# Shaping a Minibinder Against an Aliivibrio HPt Domain Protein

The target is an HPt domain-containing protein from Aliivibrio, possibly just one domain of it. The site is a largely helical surface, together with the chain's nearby N-terminus.

Target sequence: MNQKLKTFNVKDFENGTSTSHSSKEAYYFKRMIVEGIEKELKEIETDGVQDTIHAIKGISSYAGLNRMHEVCMRLEHYHQVMRFKLVKEILHREYQTVVNDEQFLA

Starting minibinder, 72 residues: MSFQDQVFLYALMMIEMEDPPEEVLEEVSEIFKEAVKLINQLENGEGDTPKILRKKIEKLLKKAKKIIEENQ

Backbone model:
């Protein structure tokens, strides 16, 4: 791969949601995406780590959240050999980059 | 640093690695699975002798470390 991953890829978002990025509908989808990821992070438990990673990966795939999607892909490989607290911190850190991304906020 | 701590550290390095090939992600994941299996055998007094188990674990972790360093 010869491209660095973006926190938010506008074209991938537009394709996944069938909306123009600057439209009112796009704003609504972005709110739903944030709420979906936030819910998963608030409800994450030791027993459900794999399910949470999978759910956030799914949301990220449709939302053009290419870095979050990649983080989830890697965590699917490695979460079993990592401490639960660290998995949570990694997911929370990437969530913060999403909600603070200038194009995602636009 | 314990064997378990080395696995944790290397897993974190894999999470943060810039643009790793997919095959590297899979290869290191398989190394970790085998290393954890042997670490569990060492802790439970199962399988090979402790000396043999420690040598096998060290070889696996050295291999993982080399792959990680080559892809940093």

At the outset, the binder's first two helices cover the target's Tyr78, Val81 and Met82. Backbone groups at the end of helix 1 hydrogen-bond to target Arg74, while binder Asp5, Glu16 and Glu18 form salt bridges with target Arg83, Arg93 and Lys4, respectively.

All structures and binding outcomes here are computed predictions, not measurements. Each round mutates the best design so far, called the baseline, and is judged against it.

## 1. Positions 16 and 19

Is predicted binding better with asparagine in place of Glu16 and leucine in place of Asp19, or not? It is worse. In the baseline, Glu16 pairs with target Arg93 and Asp19 rests against target Met1, but the variant cannot be placed reliably. Losing the salt bridge may matter, though the mutations cannot be judged separately.

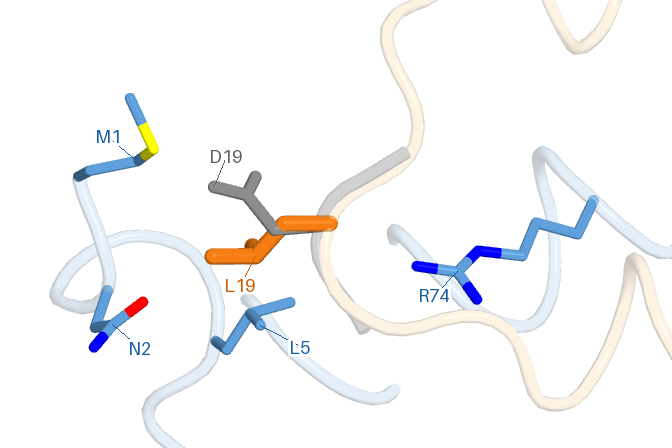
Leucine (orange) in place of Asp19 (gray), with target Met1, Asn2, Leu5 and Arg74 (blue). In every panel, a dashed line is a polar contact in that particular model; only those that persist from model to model count as bonds in the text.

## 2. Position 25

Suppose histidine stands in place of Leu25: does this become a poorer binder? No, it is predicted to be a far better one. Leucine, on helix 2, lies against target His77 and Tyr78. Histidine keeps both contacts, reaches target Arg74, and hydrogen-bonds to Tyr78 through its side chain. Elsewhere, binder Ala11 gains contact with Tyr78, and the binder's Glu18 backbone bonds to target Asn2 and Arg74.

A ring that both packs and hydrogen-bonds probably suits this partly polar patch. This design becomes the baseline.

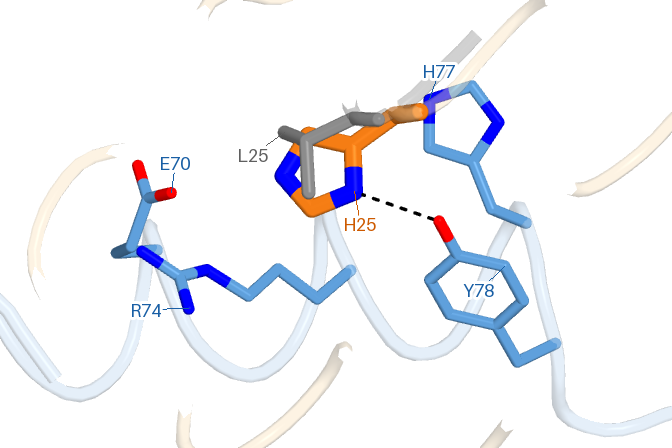
Histidine in place of Leu25, with target Glu70, Arg74, His77 and Tyr78.

## 3. Positions 14 and 18

If we put serine in place of Met14 and leucine in place of Glu18, do we lose affinity? Yes, predicted affinity falls sharply. In the baseline, Met14 covers target Tyr78, Glu18 meets target Met1 and Asn2, and both backbones bond to Arg74. The variant has no dependable binding geometry. Serine may be too small to cover the tyrosine, but either mutation could be responsible.

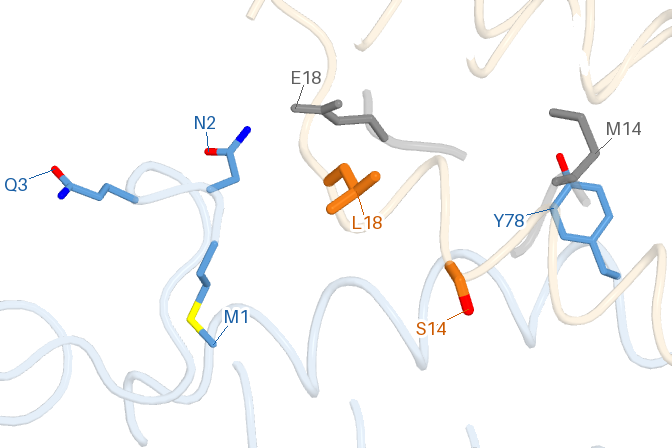
Serine in place of Met14 and leucine in place of Glu18, with target Met1, Asn2, Gln3 and Tyr78.

## 4. Position 22

Is the variant with glutamine in place of Glu22 an improvement over the baseline? No, it is a large predicted step backward. Both side chains hydrogen-bond from helix 2 to target His77, so the contacts do not explain the loss. Perhaps the negative charge matters near a surface carrying Arg74.

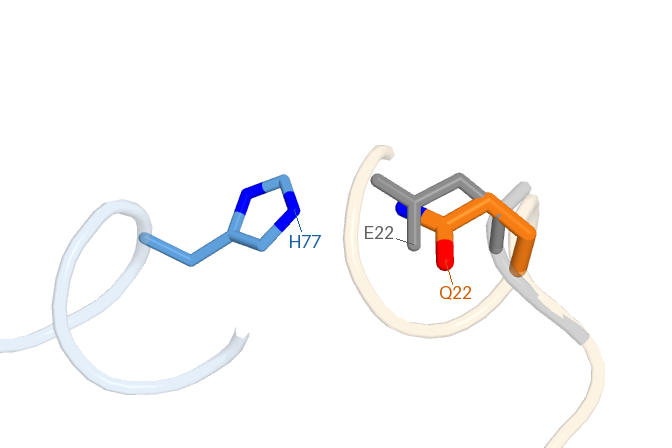
Glutamine in place of Glu22, with target His77.

## 5. Position 58

Plainly, does lysine in place of Glu58 help or harm? It harms predicted binding. Neither side chain keeps contact with the target from this position on helix 3. The charge is reversed, but the contacts offer no explanation.

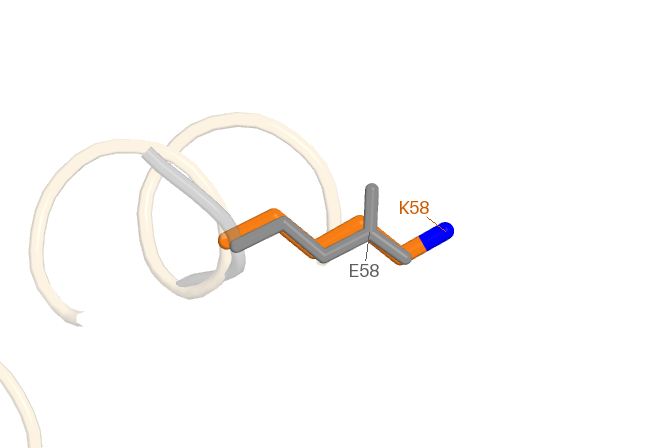
Lysine in place of Glu58, with no target residue near enough to draw.

## 6. Positions 14 and 15

Do valine in place of Met14 and serine in place of Ile15 raise, lower or preserve binding? They lower predicted binding greatly. Met14 covers target Tyr78, while Ile15 nestles among target Arg74, Leu75, Tyr78 and Met82. With both replaced, the binder's placement is uncertain. The smaller side chains plausibly leave this largely hydrophobic patch poorly filled.

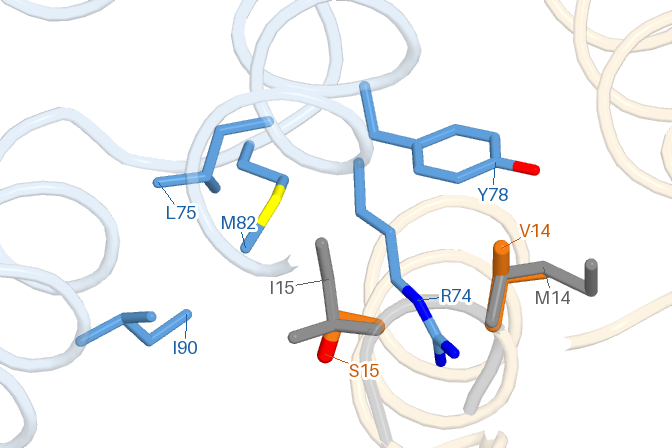
Valine in place of Met14 and serine in place of Ile15, overlaid on the baseline's pose, with target Arg74, Leu75, Tyr78, Met82 and Ile90.

## 7. Position 25

Is binding better with phenylalanine in place of His25, or not? It is predicted to be far worse. Histidine touches target Arg74, His77 and Tyr78, whereas phenylalanine yields no convincing complex. Its ring cannot supply histidine's hydrogen bond to Tyr78, which suggests that aromatic character alone is insufficient.

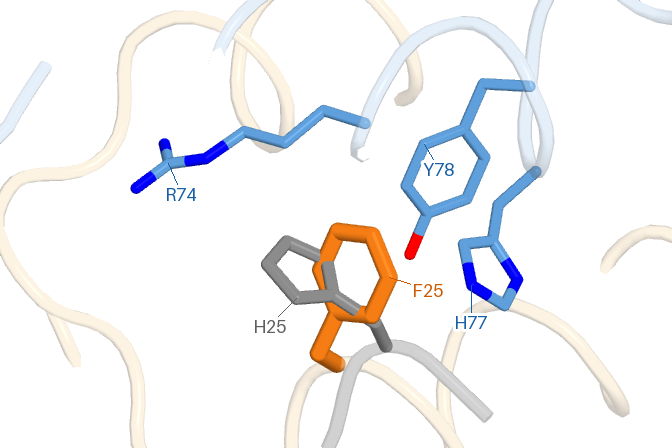
Phenylalanine in place of His25, with target Arg74, His77 and Tyr78.

## 8. Positions 11 and 17

Suppose we have leucine in place of Ala11 and threonine in place of Met17: is the binder poorer? Yes, much poorer in the prediction. Ala11 sits against target Tyr78 and Met82, and the backbone of Met17 bonds to target Met1 and Arg74. No trustworthy arrangement emerges for the variant. Leucine may crowd a tight space, or branched threonine may distort the binder's loop.

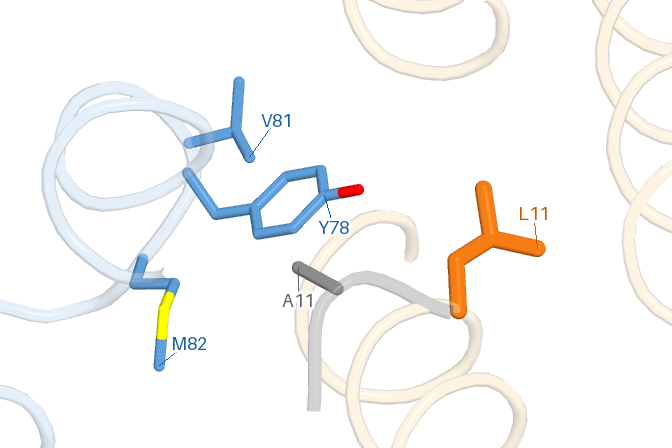
Leucine in place of Ala11, overlaid on the baseline's pose, with target Tyr78, Val81 and Met82.

## 9. Positions 8 and 32

If we put glutamine in place of Phe8 and leucine in place of Phe32, do we lose affinity? No, we are predicted to gain it. On helix 1, Gln8 keeps phenylalanine's contacts with target Met82 and Arg83 and adds hydrogen bonds to the target backbone at Val81 and Arg83. On helix 2, Leu32 retains target Val81 but gives up Tyr78.

An amide can both donate and accept hydrogen bonds, which may suit the backbone exposed where the target helix ends. Neither mutation can take sole credit, and both join His25 in the new baseline.

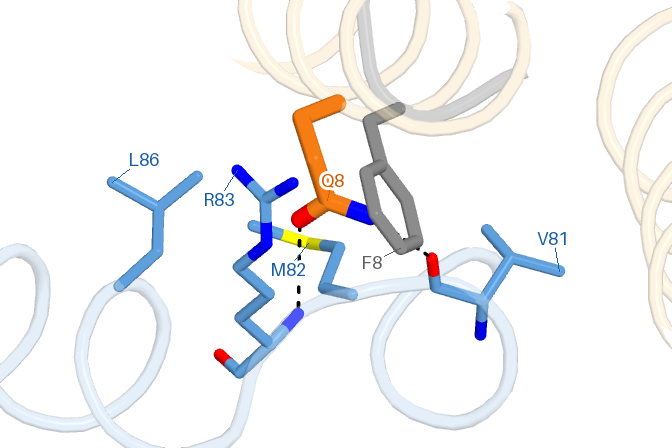
Glutamine in place of Phe8, with target Val81, Met82, Arg83 and Leu86.

## 10. Positions 17 and 28

Is a variant with tyrosine in place of Met17 and glutamate in place of Val28 an improvement? No, its computed binding is a long step backward. Tyr17 only grazes target Met1, and the backbone bonds from binder positions 14, 15 and 17 to target Arg74 disappear. Glu28 presses against target Tyr78, which valine merely brushes. The lost bonds may outweigh a new salt bridge from binder Glu22 to Arg74.

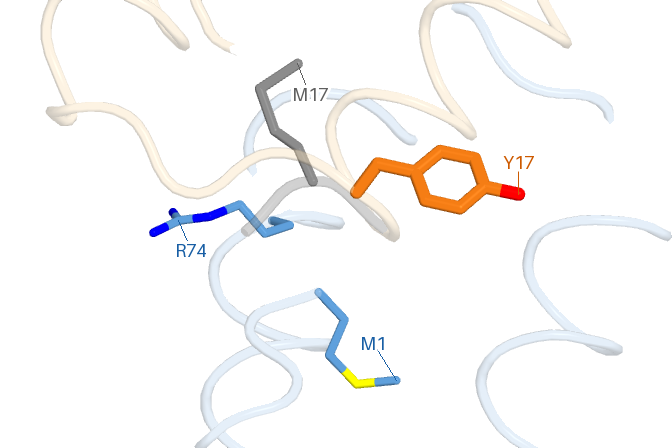
Tyrosine in place of Met17, with target Met1 and Arg74.

## 11. Position 17

Does alanine in place of Met17 help or harm? Neither, really: predicted binding is about the same. Alanine keeps the backbone bond to target Arg74 and adds one to target Met1, while neighboring contacts come and go. This loop position seems to work mainly through its backbone. The baseline retains methionine.

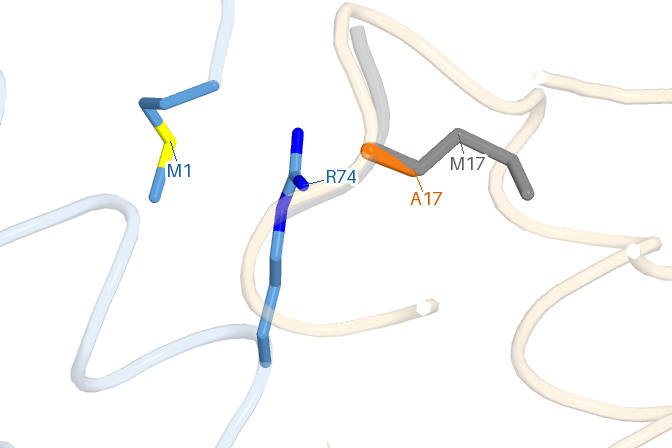
Alanine in place of Met17, with target Met1 and Arg74.

## 12. Positions 15 and 25

Do leucine in place of Ile15 and serine in place of His25 raise, lower or preserve binding? They lower modelled binding steeply. Leu15 keeps isoleucine's contacts and adds packing against target Arg74 and Tyr78. Ser25 still touches target His77, but loses histidine's packing against Arg74 and Tyr78 and its side-chain hydrogen bond. Serine is the likelier cause, although it is not tested alone.

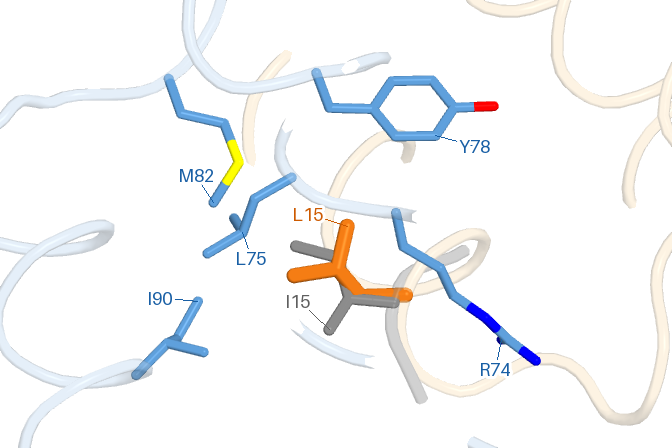
Leucine in place of Ile15, with target Arg74, Leu75, Tyr78, Met82 and Ile90.

## 13. Positions 12 and 25

Is binding better with aspartate in place of Leu12 and asparagine in place of His25? No, it is expected to be far worse. Asparagine preserves the hydrogen bonds to target Tyr78, yet no longer lies snugly against Tyr78 or Arg74. Leu12 skims target Ile90, while Asp12 brings a charge near the target's hydrophobic Met82, Leu86 and Ile90. Either the missing ring or that charge could be costly.

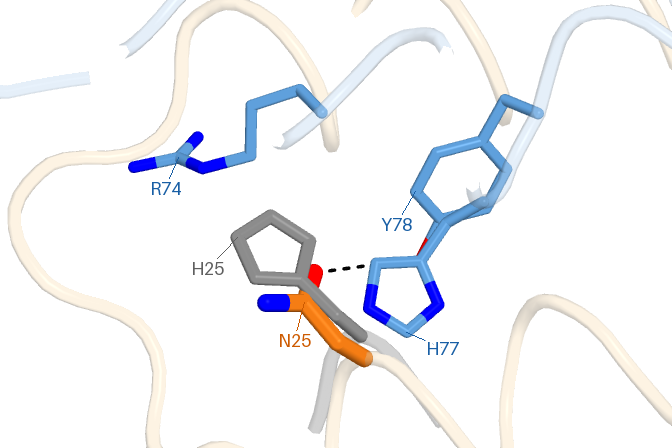
Asparagine in place of His25, with target Arg74, His77 and Tyr78.

## 14. Positions 16 and 18

Suppose alanine stands in place of Glu16 and arginine in place of Glu18: is this a poorer binder? Yes, a poorer one by prediction. Ala16 keeps the backbone bond to target Met1 but loses the salt bridge to Arg93. Where Glu18 rests against target Met1 and Asn2, arginine makes only glancing contact with Met1 and Gln3. As in round 1, losing Glu16 may contribute, but a second mutation clouds the reading.

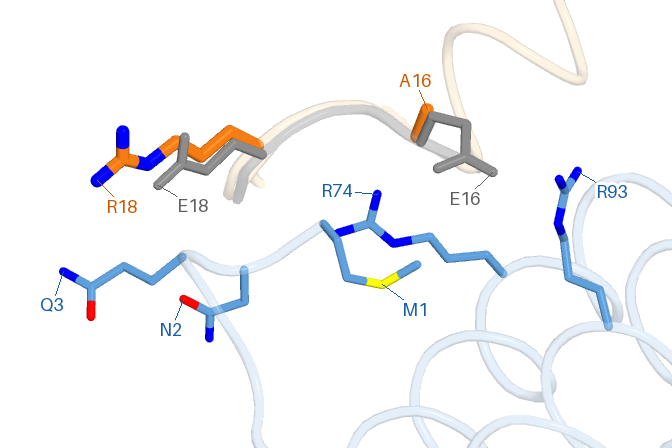
Alanine in place of Glu16 and arginine in place of Glu18, with target Met1, Asn2, Gln3, Arg74 and Arg93.

## 15. Positions 13 and 55

If we put glutamine in place of Met13 and serine in place of Lys55, do we lose affinity? No, predicted affinity is roughly kept. These positions, on helices 1 and 3, have no lasting target contact before or after, which may explain the tolerance. Neither mutation is carried forward.

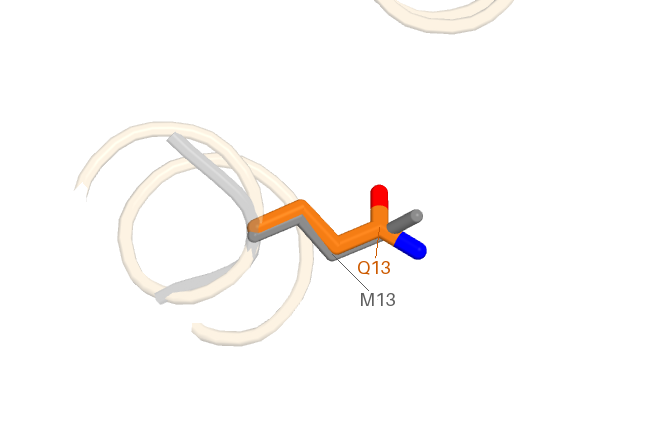
Glutamine in place of Met13, with no target residue near enough to draw.

## 16. Positions 17 and 58

Is the variant with alanine in place of Met17 and arginine in place of Glu58 an improvement? No, it is on par in predicted binding. Ala17 again keeps the backbone bond to target Arg74 and adds one to Met1, while position 58 stays off the interface. Arginine's tolerance here cautions against blaming round 5 on positive charge alone. The baseline stands.

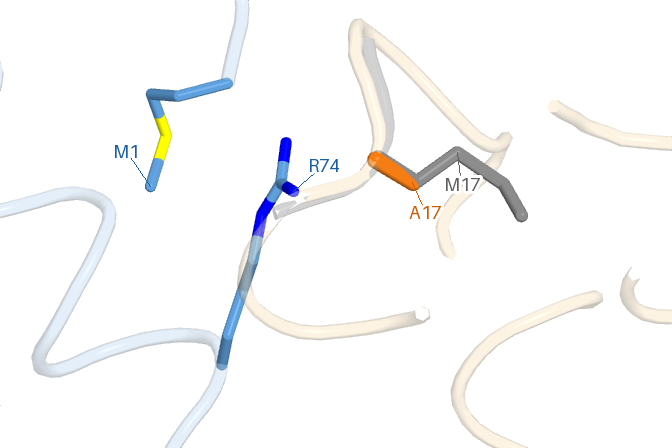
Alanine in place of Met17, with target Met1 and Arg74.

## What the target wants

The best design comes from round 9, with glutamine in place of Phe8, histidine in place of Leu25 and leucine in place of Phe32. It is predicted to bind far better than the start, and its interface is modelled with confidence.

Final sequence: MSFQDQVQLYALMMIEMEDPPEEVHEEVSEILKEAVKLINQLENGEGDTPKILRKKIEKLLKKAKKIIEENQ

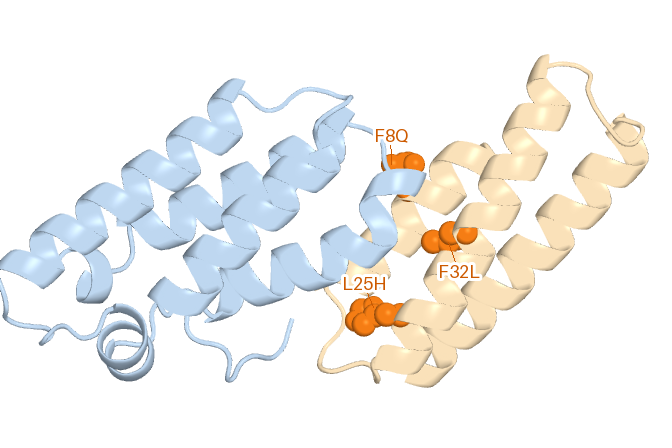
The final complex, with the target pale blue, the binder pale orange and the side chains that differ from the start as orange spheres.

Most clearly, the predictions favor histidine at binder position 25, where a compact polar ring meets target Arg74, His77 and Tyr78. They also favor an acid at position 22, beside target His77, and the combination of a hydrogen-bonding Gln8 with an aliphatic Leu32 near target Val81.

Along helix 1, the favored designs keep a small Ala11 and hydrophobic Met14 and Ile15 over the target's Leu75, Tyr78, Met82 and Ile90, with binder Glu16 paired to target Arg93. The evidence for these positions comes only from double mutations. Binder position 17 accepts methionine or alanine, both of which preserve the backbone bond to target Arg74.

The predictions disfavor replacing His25, neutralizing Glu22 and, for unclear reasons, lysine at position 58. They also weigh against combinations that enlarge Ala11, shrink Met14 or Ile15, strip acids from around the binder's first loop, or break its backbone hydrogen bonds to target Arg74.